An antibody Fv against the bacterial mRNA interferase YafQ

The surface of YafQ covered by this antibody Fv consisted of a stretch of loop and short helix, together with neighbouring strand and loop residues and part of the C-terminal region. It presented basic and acidic side chains, several histidines and some exposed nonpolar groups. Every structure and every effect on binding described here was computed, not measured.

The target sequence was: MALFKHVNELLVAGEQLPVKNRDHILTGNWKGHRECHIEPDWLLIYRVNEVEKEIEYVRMGSHSDLF

The starting Fv was: VH: QVQLPESGPRLVKPSETLSLTCSVSGESISGDYYYWTWIRQHPGKGLEWIGNIDYYGGTLYSPSLKTRLTISIDTSKNQFYLRLNSATAADTAVYYCARDTTTRNDDGNWVFLIDVWGQGTTVTVSS VL: DIVMTQSPLSLPVTPGEPASISCRSSQSVVDESGDIRVDWYLQKPGQSPQLLIYLSSKRFSGVPDRFSGSGSGTYFTLKISRVEAEDVGVYYCMQTVYDPLTFGQGTKVEIK

In silico complex, binder last:
Amino acid sequence: MALFKHVNELLVAGEQLPVKNRDHILTGNWKGHRECHIEPDWLLIYRVNEVEKEIEYVRMGSHSDLF
Amino acid sequence: QVQLPESGPRLVKPSETLSLTCSVSGESISGDYYYWTWIRQHPGKGLEWIGNIDYYGGTLYSPSLKTRLTISIDTSKNQFYLRLNSATAADTAVYYCARDTTTRNDDGNWVFLIDVWGQGTTVTVSS
Amino acid sequence: DIVMTQSPLSLPVTPGEPASISCRSSQSVVDESGDIRVDWYLQKPGQSPQLLIYLSSKRFSGVPDRFSGSGSGTYFTLKISRVEAEDVGVYYCMQTVYDPLTFGQGTKVEIK
């Protein structure tokens, strides 16, 4: 929970995530979304809504849960 | 044992697309903790990180190149690719593919390392 | 982008003697966990780069113990306690705290 809170604080502030969070742009079935890692096998799929100035948290899980 | 040979045309004309292939051998490209990476080395200069891709298609690009850059992956061929549009002389370099791995070190801590490099391939952008 | 600046750019050495290479970052490369996110690579003549040191001070598997790394916040050092002929090549520091990953310009180590 504390690790997620830290990532959420950075995302809400519009700040760049460190390399350790492996923030990447998704393609294919997840086009328009991003992924980052709370921990190496704890992934967060999210979307930045630039029009509404929001972060939409879509799904969480391990690699096997999401892919 | 893991090898990452690069292949593609050695000469590219200005304004055309630079295209390279990295063939992963000795392991599956579909590892959960792998970030398949492109790095280049300019003549007489140092190394420049270009970007990477994971096997589910998540990409990260260098901001200086991202408007011209596409990195893609084909897991059925165990290959990933670099495409750089609108090539200029500044794109002349040795291009390496590399494996960026998230792993546990001897202390049991998660770390990430660029631990395997291809042999490199020289691409010249010239008329 | 975080700029990594190496010194010296050329380092002639005598085998058996120590060598030291420094690297300076334009901003802190320490992450929230306190880890110093600097790695060191060696590119031997005609070869691809190979990882030597990660997290500023930890030797990668198979790297001889004559290589050591240290540093703080924005200043980092790679040391070779006794240079061997096989240690010639170009040494690069790299930061891994923020994307894009960035390398120093390289330090060419050669036998004088």

With each chain numbered sequentially, the starting light chain lay over target Q16 to K20, while the heavy chain reached from target V19 across R22 and H24 to E35, P40, H63 and F67. Each variant was made from, and compared with, the best design so far, called the working design.

Upon heavy-chain D32I/L60Y/T103D, the complex was predicted to form less readily. Heavy-chain I32 gave up a backbone hydrogen bond to target H63 but rested against H63 and D41. Heavy-chain Y60 added hydrogen bonds to target H24 and the R22 backbone, while position 103 still had no stable partner. Heavy-chain Y35 and N52 both let go of target H24, so losses nearby may have outweighed the gains.

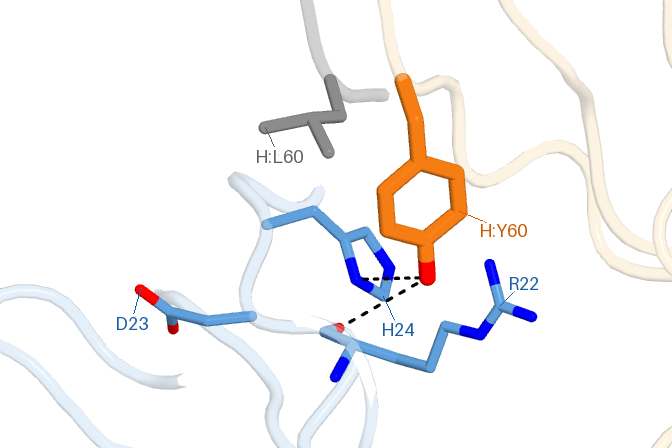
Heavy-chain L60Y is shown with the old side chain in gray, the new one in orange and target R22, D23 and H24 in blue. These views use one predicted model apiece and draw its polar contacts as dashes; the text goes by what most predictions agree on, which may be fewer bonds.

Following heavy-chain D32N/T101A with light-chain T96L, the complex showed impaired predicted binding. Heavy-chain D32 had contacted target H63, whereas the threonines had only grazed target R22 and V19. The variant could not be placed reliably on the target, so no new contacts were available to explain the loss.

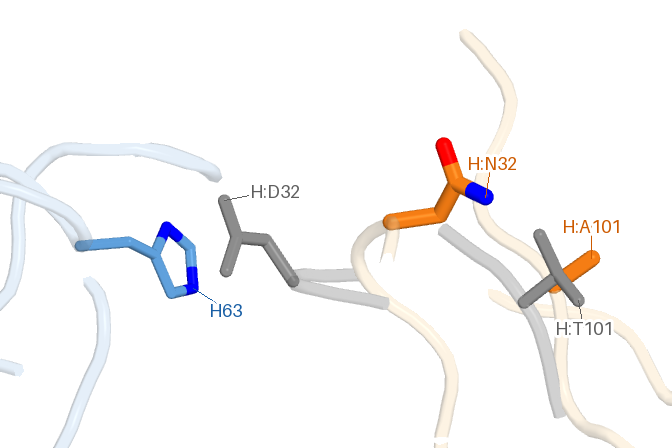
Heavy-chain D32N/T101A is shown with target H63, the variant laid onto the working design's pose.

Against the working design, the heavy-chain Y56R/R104Y variant roughly tied on computed affinity and was not retained. Heavy-chain R56 replaced aromatic packing against target E35 with a salt bridge, keeping contact with F67 but not H63. Heavy-chain Y104 newly engaged target E39 and P40. Hydrogen bonds from heavy-chain N52 and T59 to target H24 and I25 disappeared, perhaps cancelling these gains.

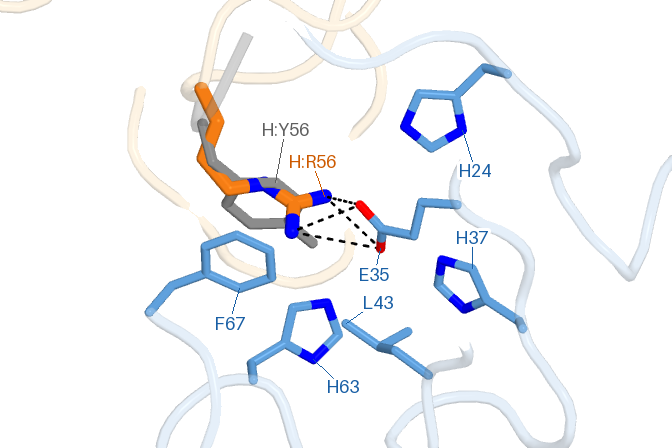
Heavy-chain Y56R is shown near target E35, H63 and F67.

The complex bearing heavy-chain D32I/Y56R/G58H was predicted to be tighter, and this variant became the working design. Heavy-chain I32 again lay against target D41 and H63, and heavy-chain R56 again paired with target E35. Where glycine had offered no side chain, heavy-chain H58 hydrogen-bonded to target H24 and packed against H24 and L26. Filling that space plausibly helped, although the histidine was not tested alone.

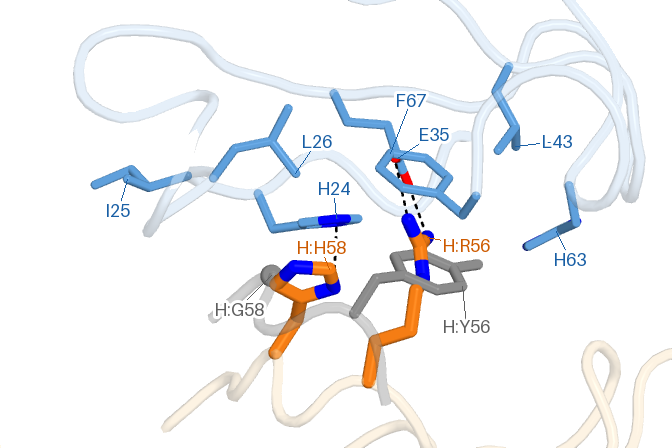
Heavy-chain Y56R/G58H is shown among target H24, L26, E35 and F67.

Introducing heavy-chain L60Y with light-chain R37Y raised the predicted affinity, and both mutations were carried forward. Heavy-chain L60 had no persistent contact in the working design, whereas tyrosine reached target R22 and H24, combining ring packing with hydrogen bonds to H24 and the R22 backbone. Light-chain Y37 hardly met target K20, but replacing arginine removed a positive charge beside that lysine. Either change could have contributed, and the earlier loss with L60Y suggested that accompanying mutations mattered.

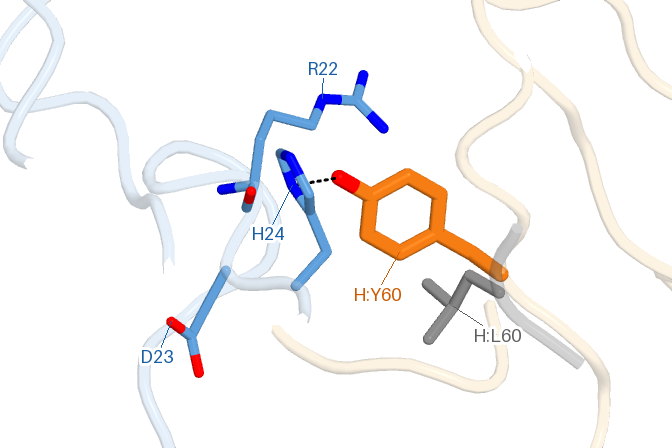
Heavy-chain L60Y is shown beside target R22, D23 and H24.

As for light-chain T96S/V97D/D99L, the Fv ended up binding worse in the prediction. The contacts offered little explanation: light-chain position 96 stayed marginal, 97 kept its backbone hydrogen bond with target V19, and 99 still lay against that valine. A carboxylate at 97 may have been costly to desolvate beside nonpolar target P18 and V19.

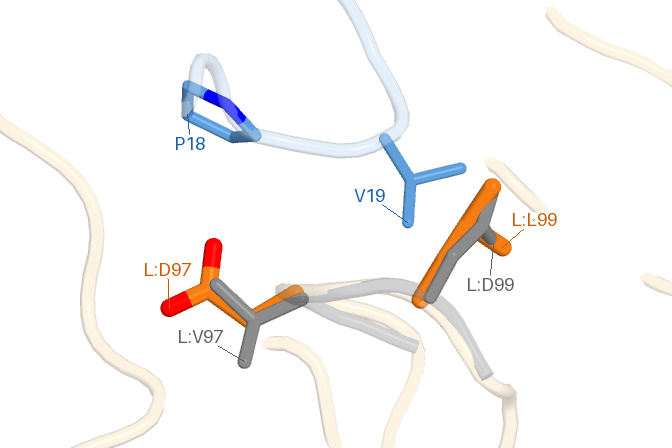
Light-chain V97D/D99L is shown beside target P18 and V19.

Upon heavy-chain F112Y with light-chain V97L/D99Y, the modelled complex formed more readily, and this variant became the working design. Light-chain L97 preserved the backbone bond to target V19, and its longer side chain reached P18. Light-chain Y99 kept the V19 contact and added hydrogen bonds to target R22 and, through its backbone, Q16. Heavy-chain Y112 met target K20 as phenylalanine had, so the contacts pointed to the light chain as the likelier source of the gain.

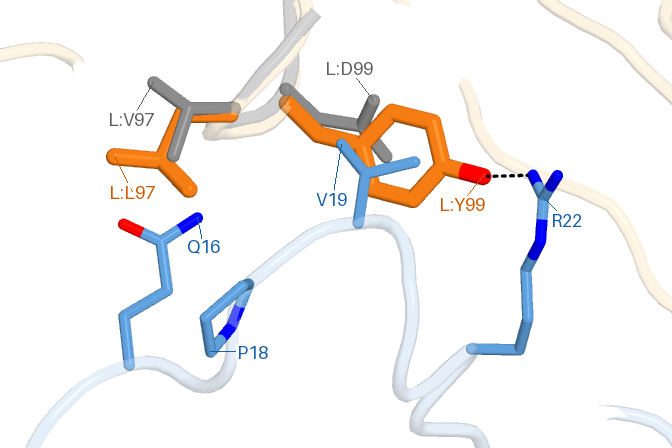
Light-chain V97L/D99Y is shown with target Q16, P18, V19 and R22.

Following light-chain Y99N/L101Y, computed binding was essentially unchanged, and the working design stood. Light-chain N99 lost the tyrosine's hydrogen bonds and packing, while Y101 settled against target V19, which leucine had only brushed. One aromatic ring may have compensated for the other.

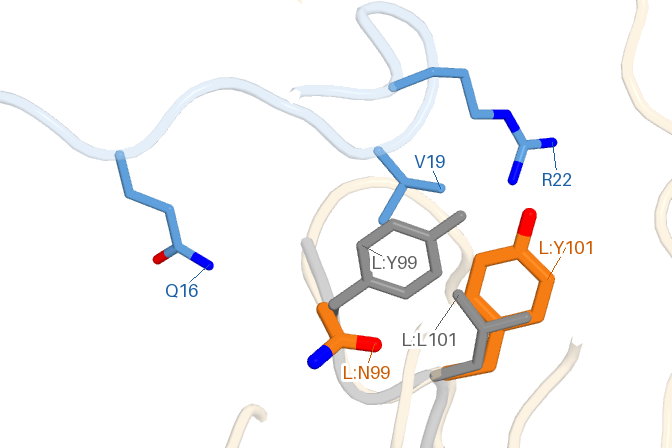
Light-chain Y99N/L101Y is shown with target Q16, V19 and R22.

Against the working design, the light-chain E32S/Y98R/Y99S variant lost heavily on predicted affinity. Light-chain S32 hydrogen-bonded to target H6 but lacked the glutamate's salt bridge to K20. Light-chain R98 traded packing against target L17 and P18 for hydrogen bonds to the target backbone, and light-chain S99 scarcely reached V19. The salt bridges from light-chain D31 to target K20 and from heavy-chain D100 to target R22 also broke. New hydrogen bonds apparently could not replace charge pairing and aromatic cover.

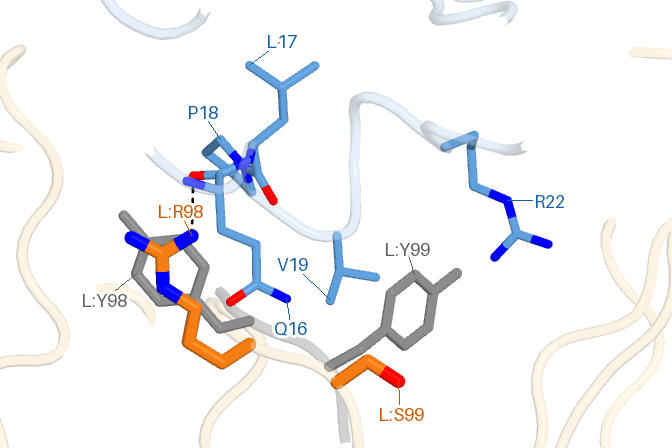
Light-chain Y98R/Y99S is shown along target Q16 to V19 and R22.

The complex bearing heavy-chain Y35H with light-chain Y37E/Y99S was expected to be much looser. Heavy-chain H35 stayed against target R22 and added a hydrogen bond, but light-chain S99 lost contact with R22 and V19, and heavy-chain D100 no longer paired with R22. Light-chain E37, despite its complementary charge, formed no salt bridge with target K20. Rearrangement around the target arginine was a plausible cause.

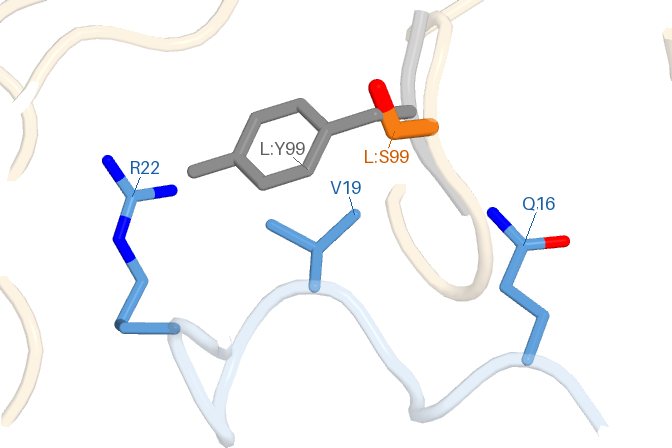
Light-chain Y99S is shown with target Q16, V19 and R22.

Introducing light-chain D31K/L101F sharply lowered the computed affinity. The charge reversal removed a salt bridge to target K20, and neighbouring light-chain E32 lost its own bridge to that lysine. Light-chain F101 gained packing against target V19, while light-chain Y99 lost its backbone bond to Q16. Disrupting the acidic surroundings of K20 probably outweighed the added nonpolar contact.

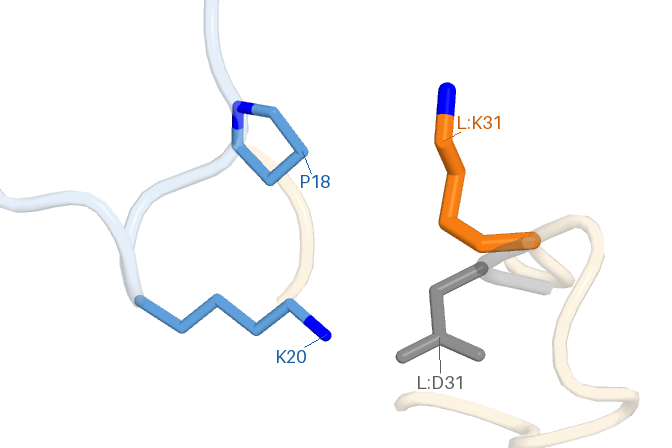
Light-chain D31K is shown near target P18 and K20.

As for heavy-chain D100Y with light-chain Y37I/Y98D, the Fv was predicted to bind far worse. Heavy-chain Y100 forfeited the salt bridge to target R22 and, like light-chain I37, found no lasting partner. Light-chain D98 gave up the ring that had covered target Q16 to P18, and its neighbours L97 and Y99 lost contacts too. Both charge pairing and the fit of this loop seemed to suffer.

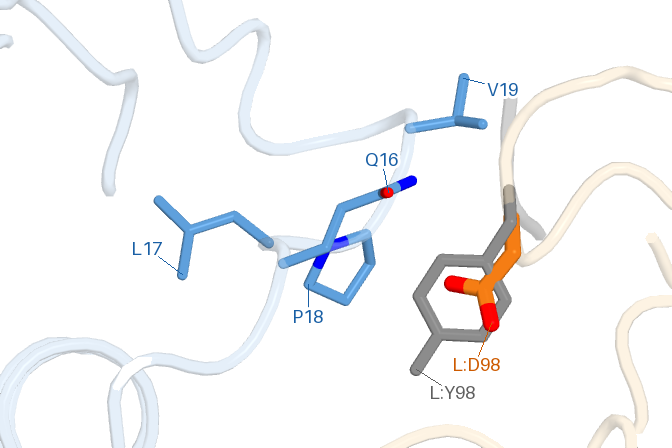
Light-chain Y98D is shown along target Q16, L17, P18 and V19.

Upon heavy-chain D54N/Y112V with light-chain L97D, the modelled complex formed less readily. Heavy-chain position 54 had no consistent contact before or after, and heavy-chain V112 still met target K20 while adding V19. Light-chain D97 kept the backbone bond but lost the leucine's packing against target P18, again suggesting that aspartate suited this nonpolar patch poorly.

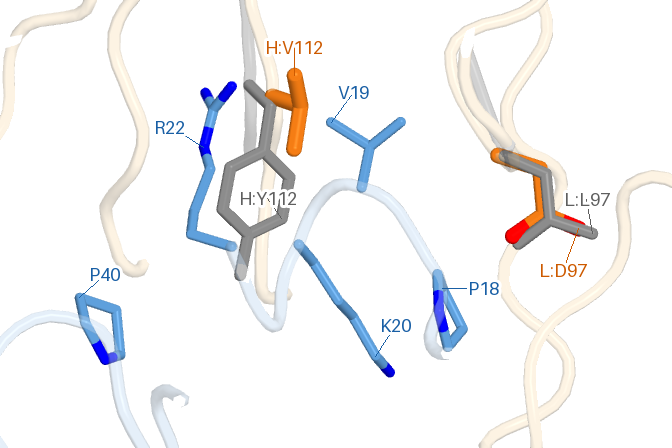
Heavy-chain Y112V and light-chain L97D are shown with target P18, V19 and K20.

Following heavy-chain Y35G with light-chain Y98W, predicted binding was severely impaired. Glycine removed the ring that had supported target R22, and light-chain Y99 lost its hydrogen bond to that arginine, although heavy-chain T102 gained one. Light-chain W98 covered target L17 and P18 but no longer Q16. A gap beside R22 may have been the larger cost, but the mutations were not separated.

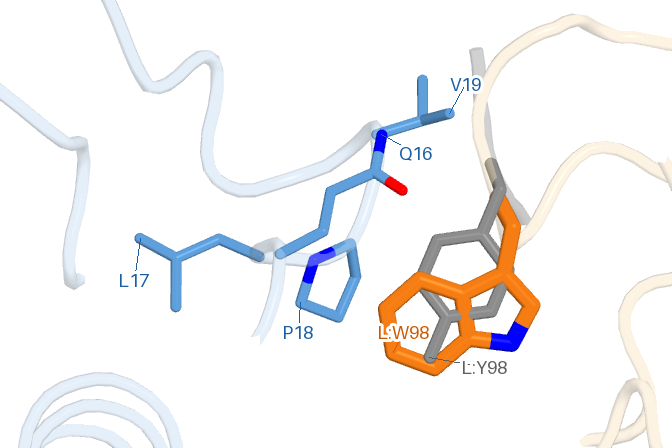
Light-chain Y98W is shown along target Q16, L17, P18 and V19.

Against the working design, the heavy-chain Y55V/R56V/D100G variant lost by a wide margin on computed affinity. Heavy-chain Y55 had been peripheral, but V56 surrendered the salt bridge to target E35 and the packing against F67, and heavy-chain G100 could not pair with target R22. A new bridge from heavy-chain R104 to target E39 apparently fell short of compensating.

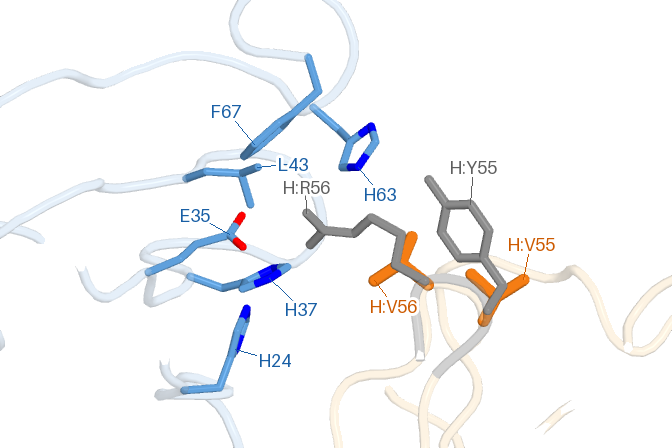
Heavy-chain Y55V/R56V is shown near target E35, H63 and F67.

The complex bearing heavy-chain I32D/Y33L with light-chain T96P was predicted to be far looser. Heavy-chain positions 32 and 33 abandoned their packing against target D41, H63 and P40 for backbone hydrogen bonds to R22, and heavy-chain R56 left target F67. Light-chain P96 remained marginal, though proline might have strained its loop. Because heavy-chain D32 had contacted H63 in the starting design, the shift probably reflected more than the aspartate alone.

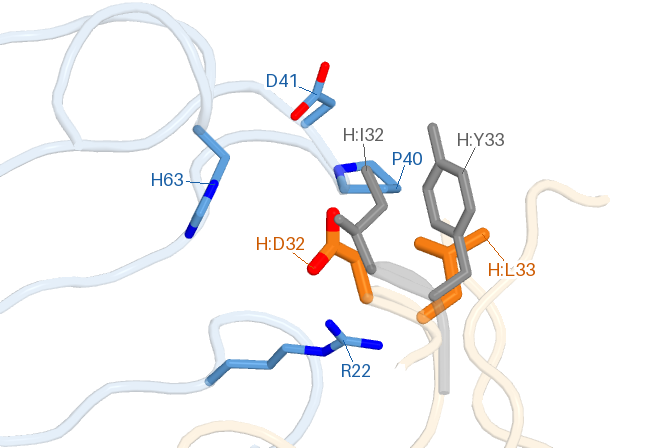
Heavy-chain I32D/Y33L is shown with target R22, P40, D41 and H63.

The best design overall carried heavy-chain D32I/Y56R/G58H/L60Y/F112Y and light-chain R37Y/V97L/D99Y. Its interface was modelled with confidence, and its predicted binding was far better than that of the starting Fv.

Its sequence was: VH: QVQLPESGPRLVKPSETLSLTCSVSGESISGIYYYWTWIRQHPGKGLEWIGNIDYRGHTYYSPSLKTRLTISIDTSKNQFYLRLNSATAADTAVYYCARDTTTRNDDGNWVYLIDVWGQGTTVTVSS VL: DIVMTQSPLSLPVTPGEPASISCRSSQSVVDESGDIYVDWYLQKPGQSPQLLIYLSSKRFSGVPDRFSGSGSGTYFTLKISRVEAEDVGVYYCMQTLYYPLTFGQGTKVEIK

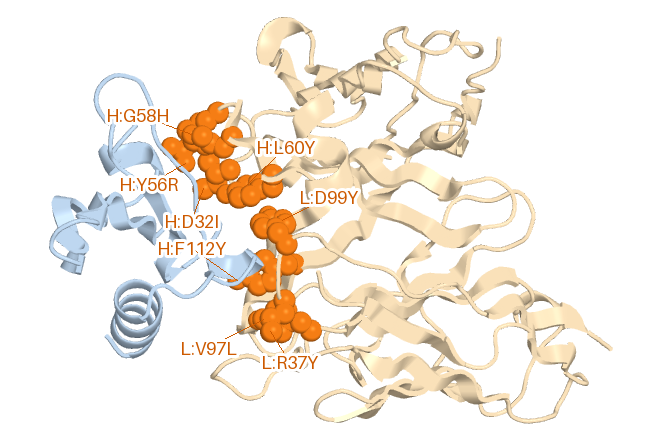
The whole final complex is shown with YafQ in pale blue, the Fv in pale orange and the side chains that differ from the start as orange spheres.

Because mutations always came in groups, the preferences of single positions remained inferences. The predictions favored complementary charges: light-chain D31 and E32 at target K20, heavy-chain D100 at target R22, and heavy-chain R56 at target E35. Around target R22 and H24, they favored rings able both to pack and to hydrogen-bond, supplied by heavy-chain Y35, H58 and Y60. Target Q16 to V19 was best covered by the nonpolar and aromatic side chains of light-chain L97, Y98 and Y99, and target P40, D41 and H63 by those of heavy-chain I32, Y33 and W110.

The predictions disfavored positive charge near target K20, aspartate at light-chain 97 or 98, and small replacements for interface tyrosines without a compensating ring nearby. The salt bridge between heavy-chain D100 and target R22 appeared especially worth preserving, since its loss, whether direct or through mutations elsewhere, always accompanied a large fall in predicted binding.